How does a binder grip a surface where greasy side chains lie among polar groups and charges? Covering hydrocarbon is favorable, but burying a polar group costs it its water, and every side chain has to fit. That is the problem posed by this site on ribosome-binding factor A from Borreliaceae, and our binder is a nanobody. Structures and binding effects alike are evaluated by computer, and nothing here is measured.

The target sequence is MYKNIKKFKLESFIAQEIGNLIVSGGIKDPRIHSFLTVVKVEFSKDLINAKVFMGSIKEGASLDNAVKALNNAKGFIQSQIIKRIKVRSTPKLLFVKDDSLSKSFYVNKLIEGLNTTREN

The starting nanobody is QVQLVESGGGLVQAGGSLRLSCTASGRTSSINAMAWFRQAPGKEREFLATVNLISGTTYYMDSVKGRFTISRDKGKNTVYLQMDSLKPEDTAVYYCTARSGPYPPKLYWGQGTQVTVSS

The two are predicted to dock like this:
């Protein structure tokens, strides 16, 4: 029932609040560190569910473990988001690895390589 | 904008120690975390450790846990990497990074400092 503009704003607000929890250290799990990144939040059409796409500038098992930790903590995360926004409830959250970072992986590596080998 | 300046790199014998420092300057009020990475020749950049500047919480990769210690200066945007029991495998360019914003996050990178560990 939400307009596309309202849906987009809510996705961004949820992404910001999850980012705030990560930044503040509000999720007490050693697998969740400050450089985990919310890439995007995508709601289902009926706004009941939302996928939270997580990335990291470090690849591999560390991101897998962080995503598992976030899913284990999703009830806590949802309760913190409700406290901060005026919606009746948050959608059910599902944390997933961001596969778009995998697709752009080679381009990002080339850019980083150029930046790190450049002389001042 | 934010500028990062690393220092403390150099040549050290295996088993020795080095202390790297990194100072953030500019618009630093939004910086919420700082981290160290390294990149050896022909290898991918490797995340090592991070410190949350708000909570003080630290996180280490297993490869350096117990040998490296990340810490921060009280009241400043300066972080240190104390590197003990250095091995030739630790030879790399070490990079400081800083993160601002909860969403979208913004990353800043230093120019790096060379660490060479001789056998």

Numbering runs sequentially along each chain, without an antibody scheme. At the start, the nanobody's CDR loops surround target Phe35, CDR3 reaches the helix bearing target Gly19, and the framework meets target Ile57. Mutations are always in the nanobody, and each variant is compared with the template, our best design so far.

We begin in CDR3 with K106I+L107F, which is predicted to enhance affinity. Lys106 has no steady contact, and isoleucine only grazes target Tyr106. Phe107 keeps the leucine's contacts with target Phe35 and Ile57 and adds target Tyr106 as the pose shifts. A broad ring plausibly covers this hydrophobic patch better, though the pair shares the credit. This becomes the template.

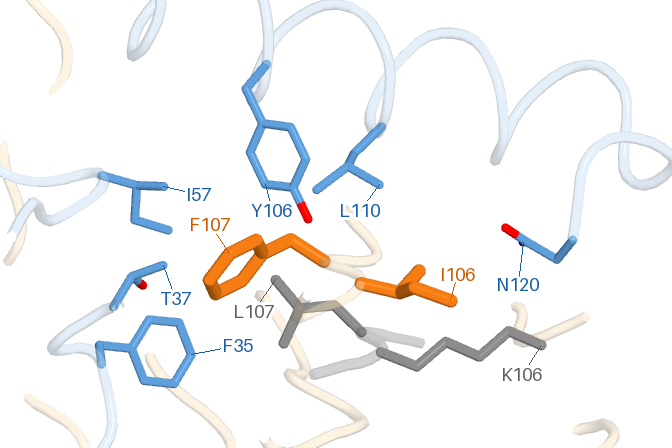
L107F and K106I near target Phe35, Ile57 and Tyr106, with old side chains gray, new ones orange and target residues blue. Throughout, dashed lines are the polar contacts of just the one model drawn; the text counts only contacts that most of the models share.

With R99M+I106F, also in CDR3, the modelled bond is weaker than the template's. Arg99 packs against target Phe35 and hydrogen-bonds to the backbone of target Ser34. Methionine keeps the packing and adds target Thr37, but cannot donate that hydrogen bond, a likely cost. Phe106 finds no steady partner.

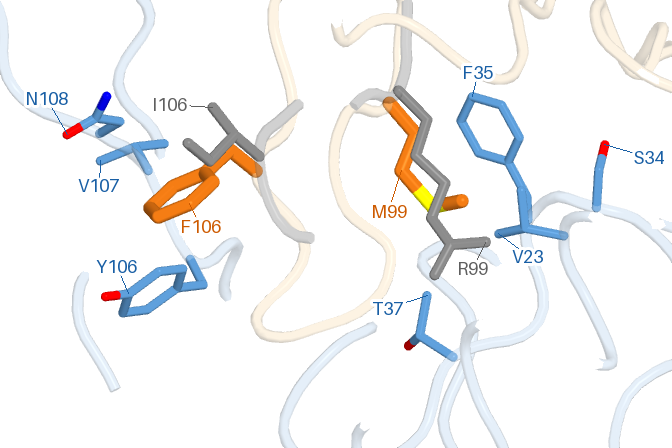
R99M and I106F near target Ser34, Phe35 and Thr37.

Next is N32L+P102D, in CDR1 and CDR3, and predicted binding is weakened. Asn32 rests on target Val23, and Pro102 on target Gly19 and Asn20. The variant has no reliable pose, so we cannot read its contacts. Pressing a carboxylate against that helix may be costly, but the leucine could also be responsible.

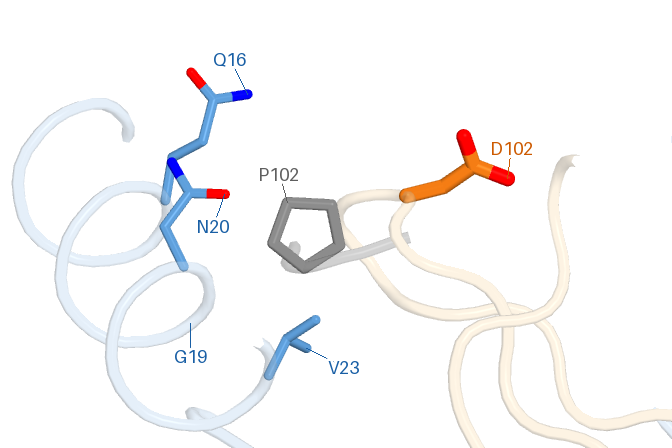
P102D near target Gly19 and Asn20, with the variant laid onto the earlier design's pose.

M34W+T50Y, in CDR1 and CDR2, is expected to reduce affinity. Both original residues only brush target Phe35, with Thr50 also near target His33. The complex can no longer be placed with confidence; perhaps two large rings need more room than these positions offer.

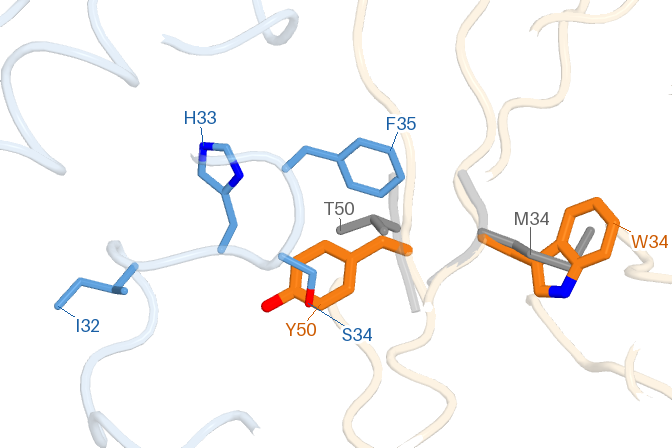
T50Y and M34W near target His33 and Phe35.

In the CDR3 variant A98G+P102A, the computed bond is stronger. Position 98 still just grazes target Phe35, and Ala102 sits on target Gly19 and Asn20 as proline did. The contacts don't explain the gain, although both mutations could let the loop settle more freely. We carry both forward.

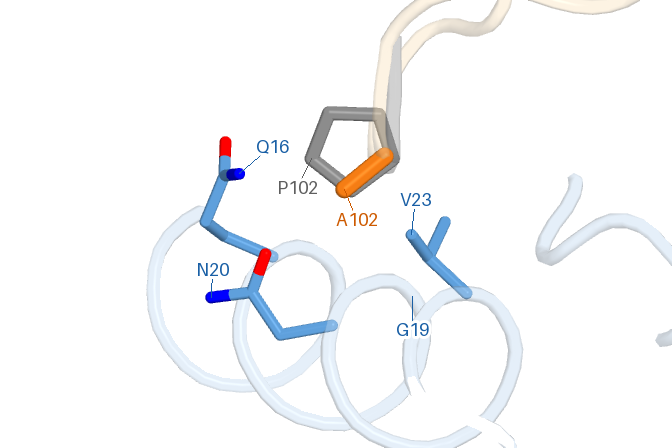
P102A near target Gly19 and Asn20.

For N52F+Y59I, in CDR2, predicted binding is greatly weakened. In the template, Asn52 hydrogen-bonds to target Ser34 and the backbone of target Val23, while Tyr59 lies against target His33 and hydrogen-bonds to target Ser62. Neither replacement side chain can make such bonds, and phenylalanine adds bulk. With no trustworthy pose, we cannot separate these explanations.

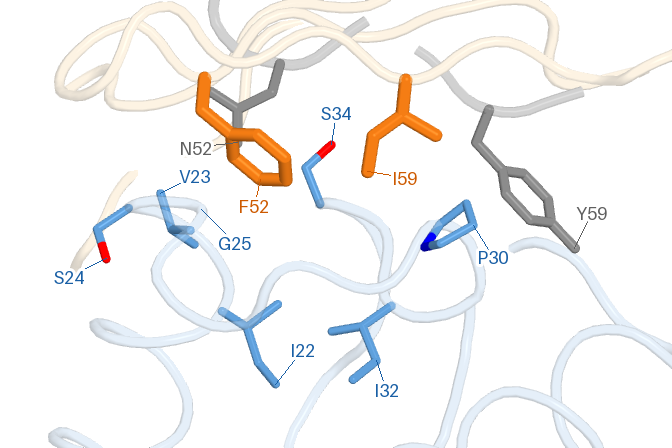
N52F and Y59I near target Val23, Gly25 and Ser34.

I106K+F107L restores two starting residues and is predicted to lower affinity. Position 106 has no steady contact either way, while Leu107 keeps target Phe35 but loses target Ile57. That points to the ring at 107 as the useful half of our first change.

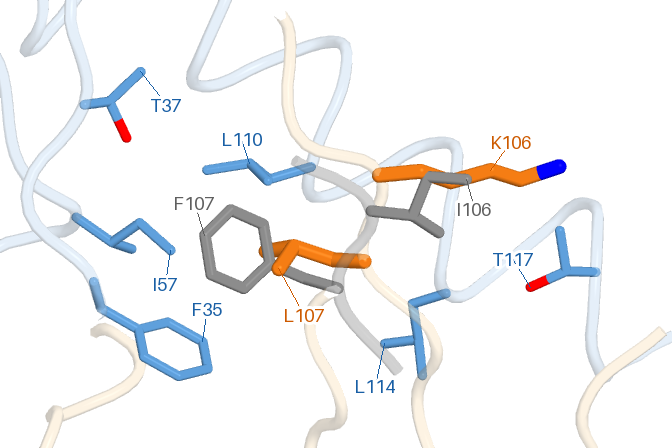
F107L and I106K near target Phe35 and Ile57.

With M34W+A35V, in CDR1, the modelled bond is far weaker. Trp34 makes no steady contact, and Val35 meets target Phe35 as alanine did. But the pose shifts: Ala33 leaves target Phe35, and Asn52 loses its hydrogen bond to target Ser34. Extra bulk here probably disturbs how the nanobody seats itself.

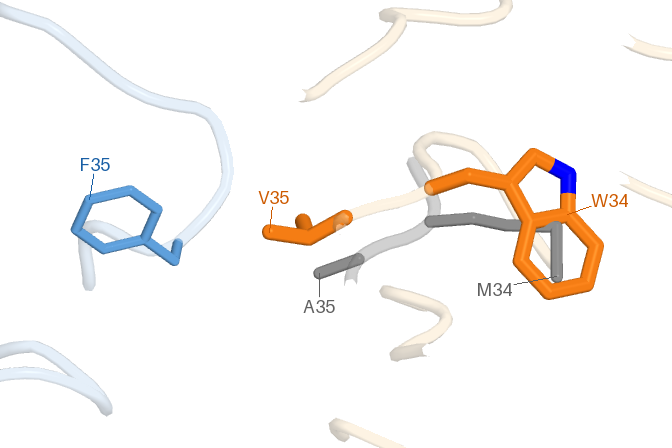
A35V and M34W beside target Phe35.

Now take A102P+F107L, where computed binding falls sharply. Proline touches target Gly19 and Asn20 just as alanine does. In a shifted pose, Leu107 holds target Phe35 and reaches target Tyr106, but again lets go of target Ile57. The drop exceeds that of the previous Leu107 variant, hinting that alanine at 102 helps, though the two also differ at 106.

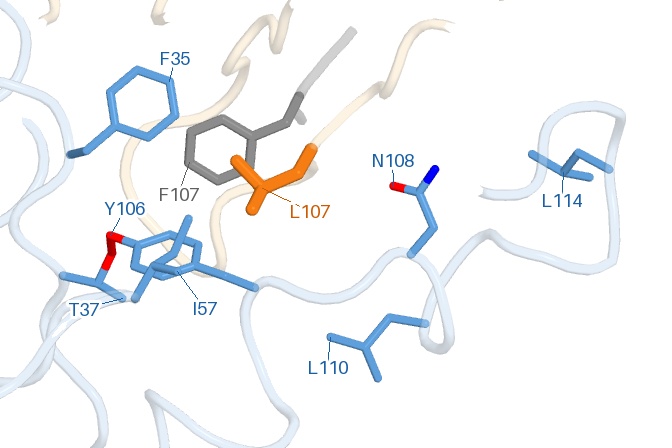
F107L near target Phe35, Ile57 and Tyr106.

T97G+P105Q, in CDR3, is predicted to be affinity-reducing. Thr97 leans on target Phe35, which glycine hardly reaches. Gln105 keeps proline's contact with target Thr37, while elsewhere Ile54 loses target Val23. Thinner packing and a less constrained loop could both contribute.

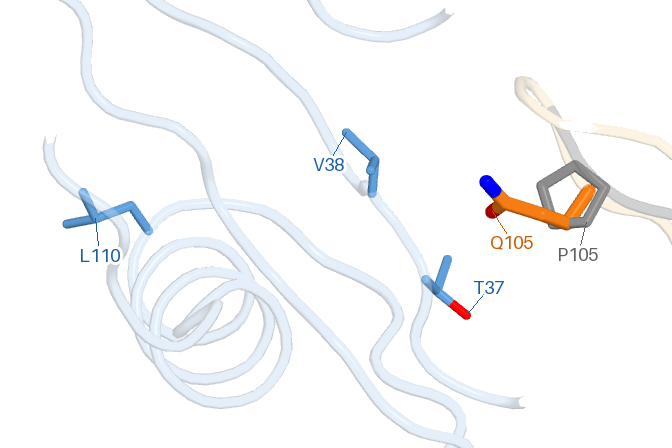
P105Q near target Thr37 and Val38.

In N32V+N52G, spanning CDR1 and CDR2, the bond is expected to be stronger. Val32 takes over the contact with target Val23, hydrocarbon against hydrocarbon. Gly52 gives up both of asparagine's hydrogen bonds and only skims target Ser34, which Ala33 now packs against. So those bonds are dispensable in this pairing, perhaps because they barely repay the cost of shedding water. This is our new template.

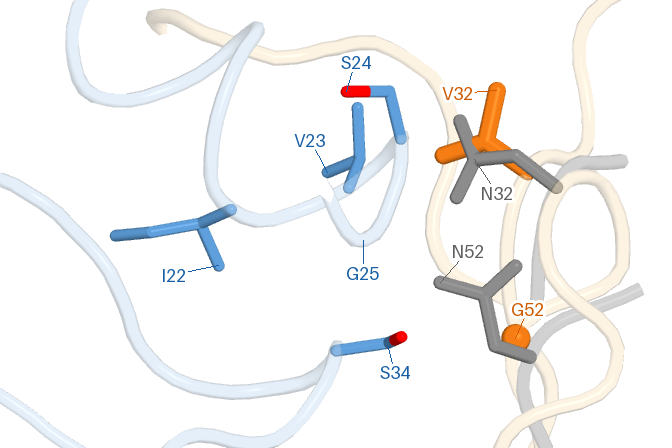
N52G and N32V near target Val23 and Ser34.

For M34T+T57S, in CDR1 and CDR2, predicted binding is essentially unchanged. Threonine brushes target Phe35 as lightly as methionine does, and position 57 has no steady partner before or after. Position 34 thus accepts a smaller residue, but we keep the template.

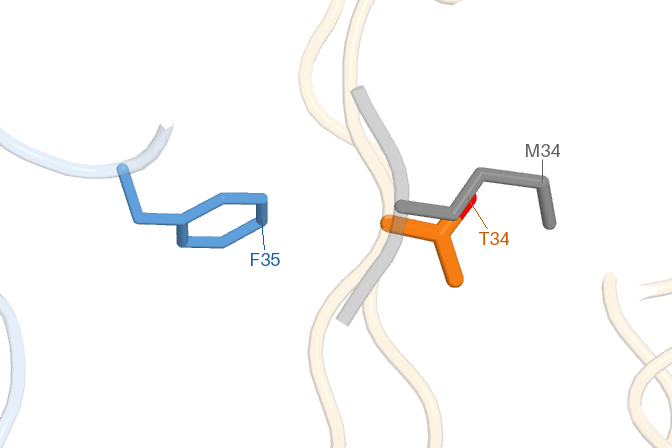
M34T beside target Phe35.

Y103E+F107L, in CDR3, is predicted to reduce affinity severely. Tyr103 lies across target Ala15, Gln16 and Val38, and glutamate keeps none of these contacts. Leu107 leaves target Phe35 and Ile57, the pose shifts, and Ala102 comes off target Gly19. A carboxylate seems a poor substitute for a ring on this largely nonpolar patch, though the leucine probably shares the blame.

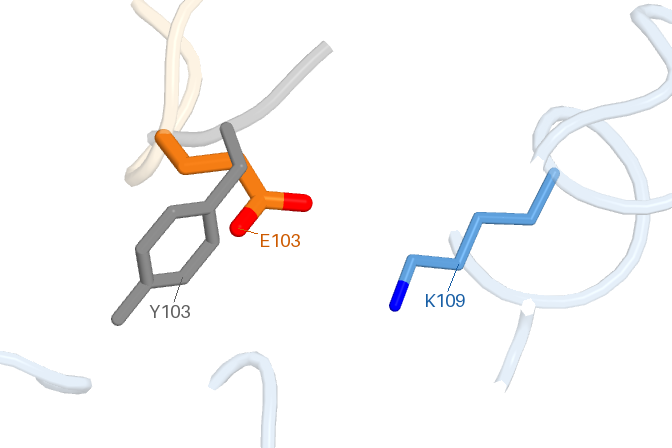
Y103E and target Lys109, with the old binder laid onto the new pose.

With I31L+S55A, in CDR1 and CDR2, the modelled bond is about as strong as before. Position 31 has no steady contact, and 55 only grazes target Ser24 and Gly25 with either residue. Framework contacts with target Phe105 disappear, as does a close approach of Arg45 to the like-charged target Lys109. The template stays.

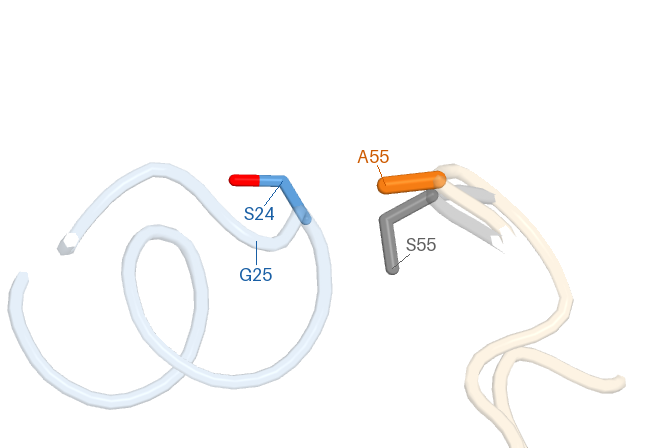
S55A near target Ser24 and Gly25.

For G52K+G98K, in CDR2 and CDR3, computed binding is much weakened. Lys52 adds hydrogen bonds to the backbones of target Ile22 and Ile32 and packs against target Gly25 and Ser34, while Lys98 still scarcely touches target Phe35. Yet the pose shifts, Ala33 loses target Ser34, and framework Glu44 loses its salt bridge to target Lys58. New hydrogen bonds apparently cannot pay for accommodating two long, charged side chains.

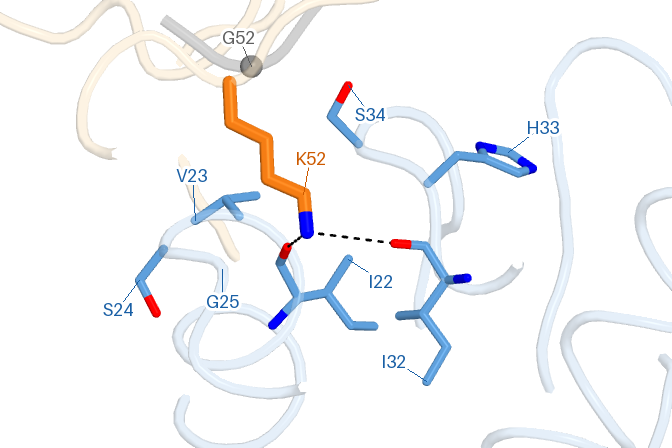
G52K near target Ile22, Gly25, Ile32 and Ser34.

S30N+F107Y, in CDR1 and CDR3, is expected to lower affinity. Position 30 has no steady contact in either form. Tyr107 keeps target Phe35 and Ile57 and adds a hydrogen bond to target Thr37, so lost packing doesn't explain the result. Partly burying the hydroxyl may cost more than its bond returns.

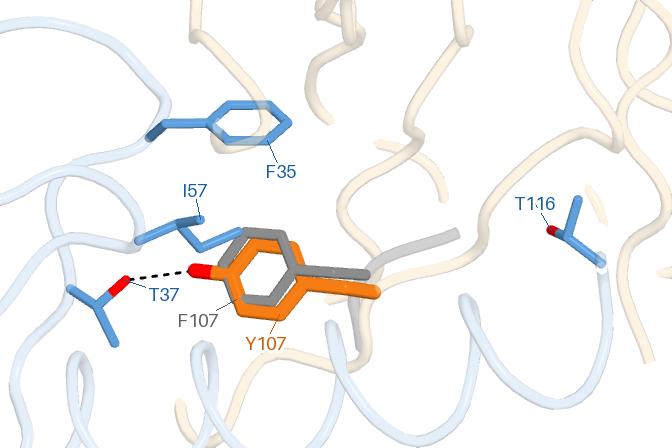
F107Y near target Phe35, Thr37 and Ile57.

In I54V+Y108F, in CDR2 and CDR3, the predicted bond is about as strong as the template's. Valine rests on target Ser24 as isoleucine does, and neither ring at 108 has a steady partner. These small trims appear to remove nothing important, and the template stands.

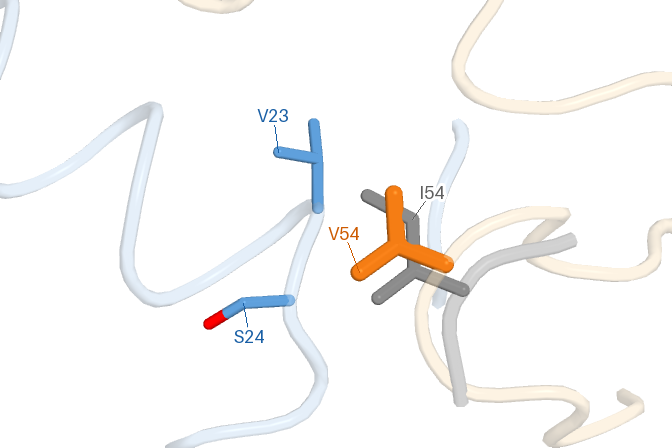
I54V near target Val23 and Ser24.

The best design therefore carries N32V+N52G+A98G+P102A+K106I+L107F. It is predicted to bind far better than the start, with a confidently modelled interface.

Its sequence is QVQLVESGGGLVQAGGSLRLSCTASGRTSSIVAMAWFRQAPGKEREFLATVGLISGTTYYMDSVKGRFTISRDKGKNTVYLQMDSLKPEDTAVYYCTGRSGAYPPIFYWGQGTQVTVSS

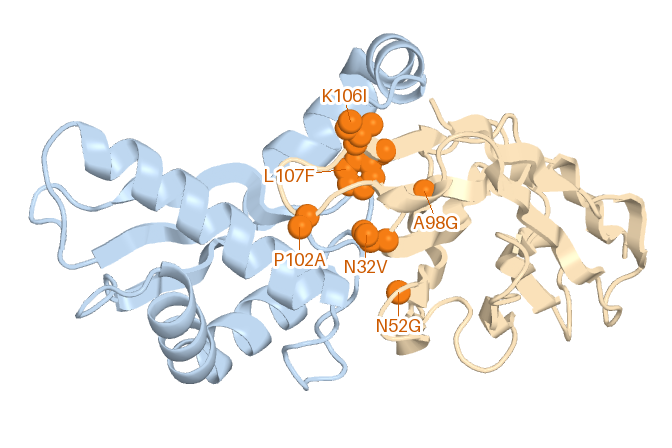
The whole final complex, with the target pale blue, the binder pale orange and side chains that differ from the start as orange spheres.

So what does this target want? The predictions favor close, mostly nonpolar packing around target Phe35, supplied by binder Ala33, Ala35, Phe37, Thr97, Arg99 and Phe107. At 107 they prefer phenylalanine, bridging target Phe35 and Ile57, to leucine or tyrosine. They favor keeping Tyr103 across target Ala15, Gln16 and Val38, and Arg99 for its hydrogen bonds to the target backbone. Around the edge, the best design retains Tyr59 against target His33 and Glu44 paired with target Lys58.

Elsewhere the predictions favor compact residues: valine at 32 against target Val23, alanine at 102 against the helix, and glycine at 52 and 98. Conservative changes are tolerated at binder positions 31, 54, 55, 57 and 108. The things to avoid appear to be extra bulk at 34, 35, 50 and 52, new charges at 52, 98, 102 and 103, and hydrogen bonds gained at the expense of fit. Because every variant changes two residues, these single-position preferences remain inferences.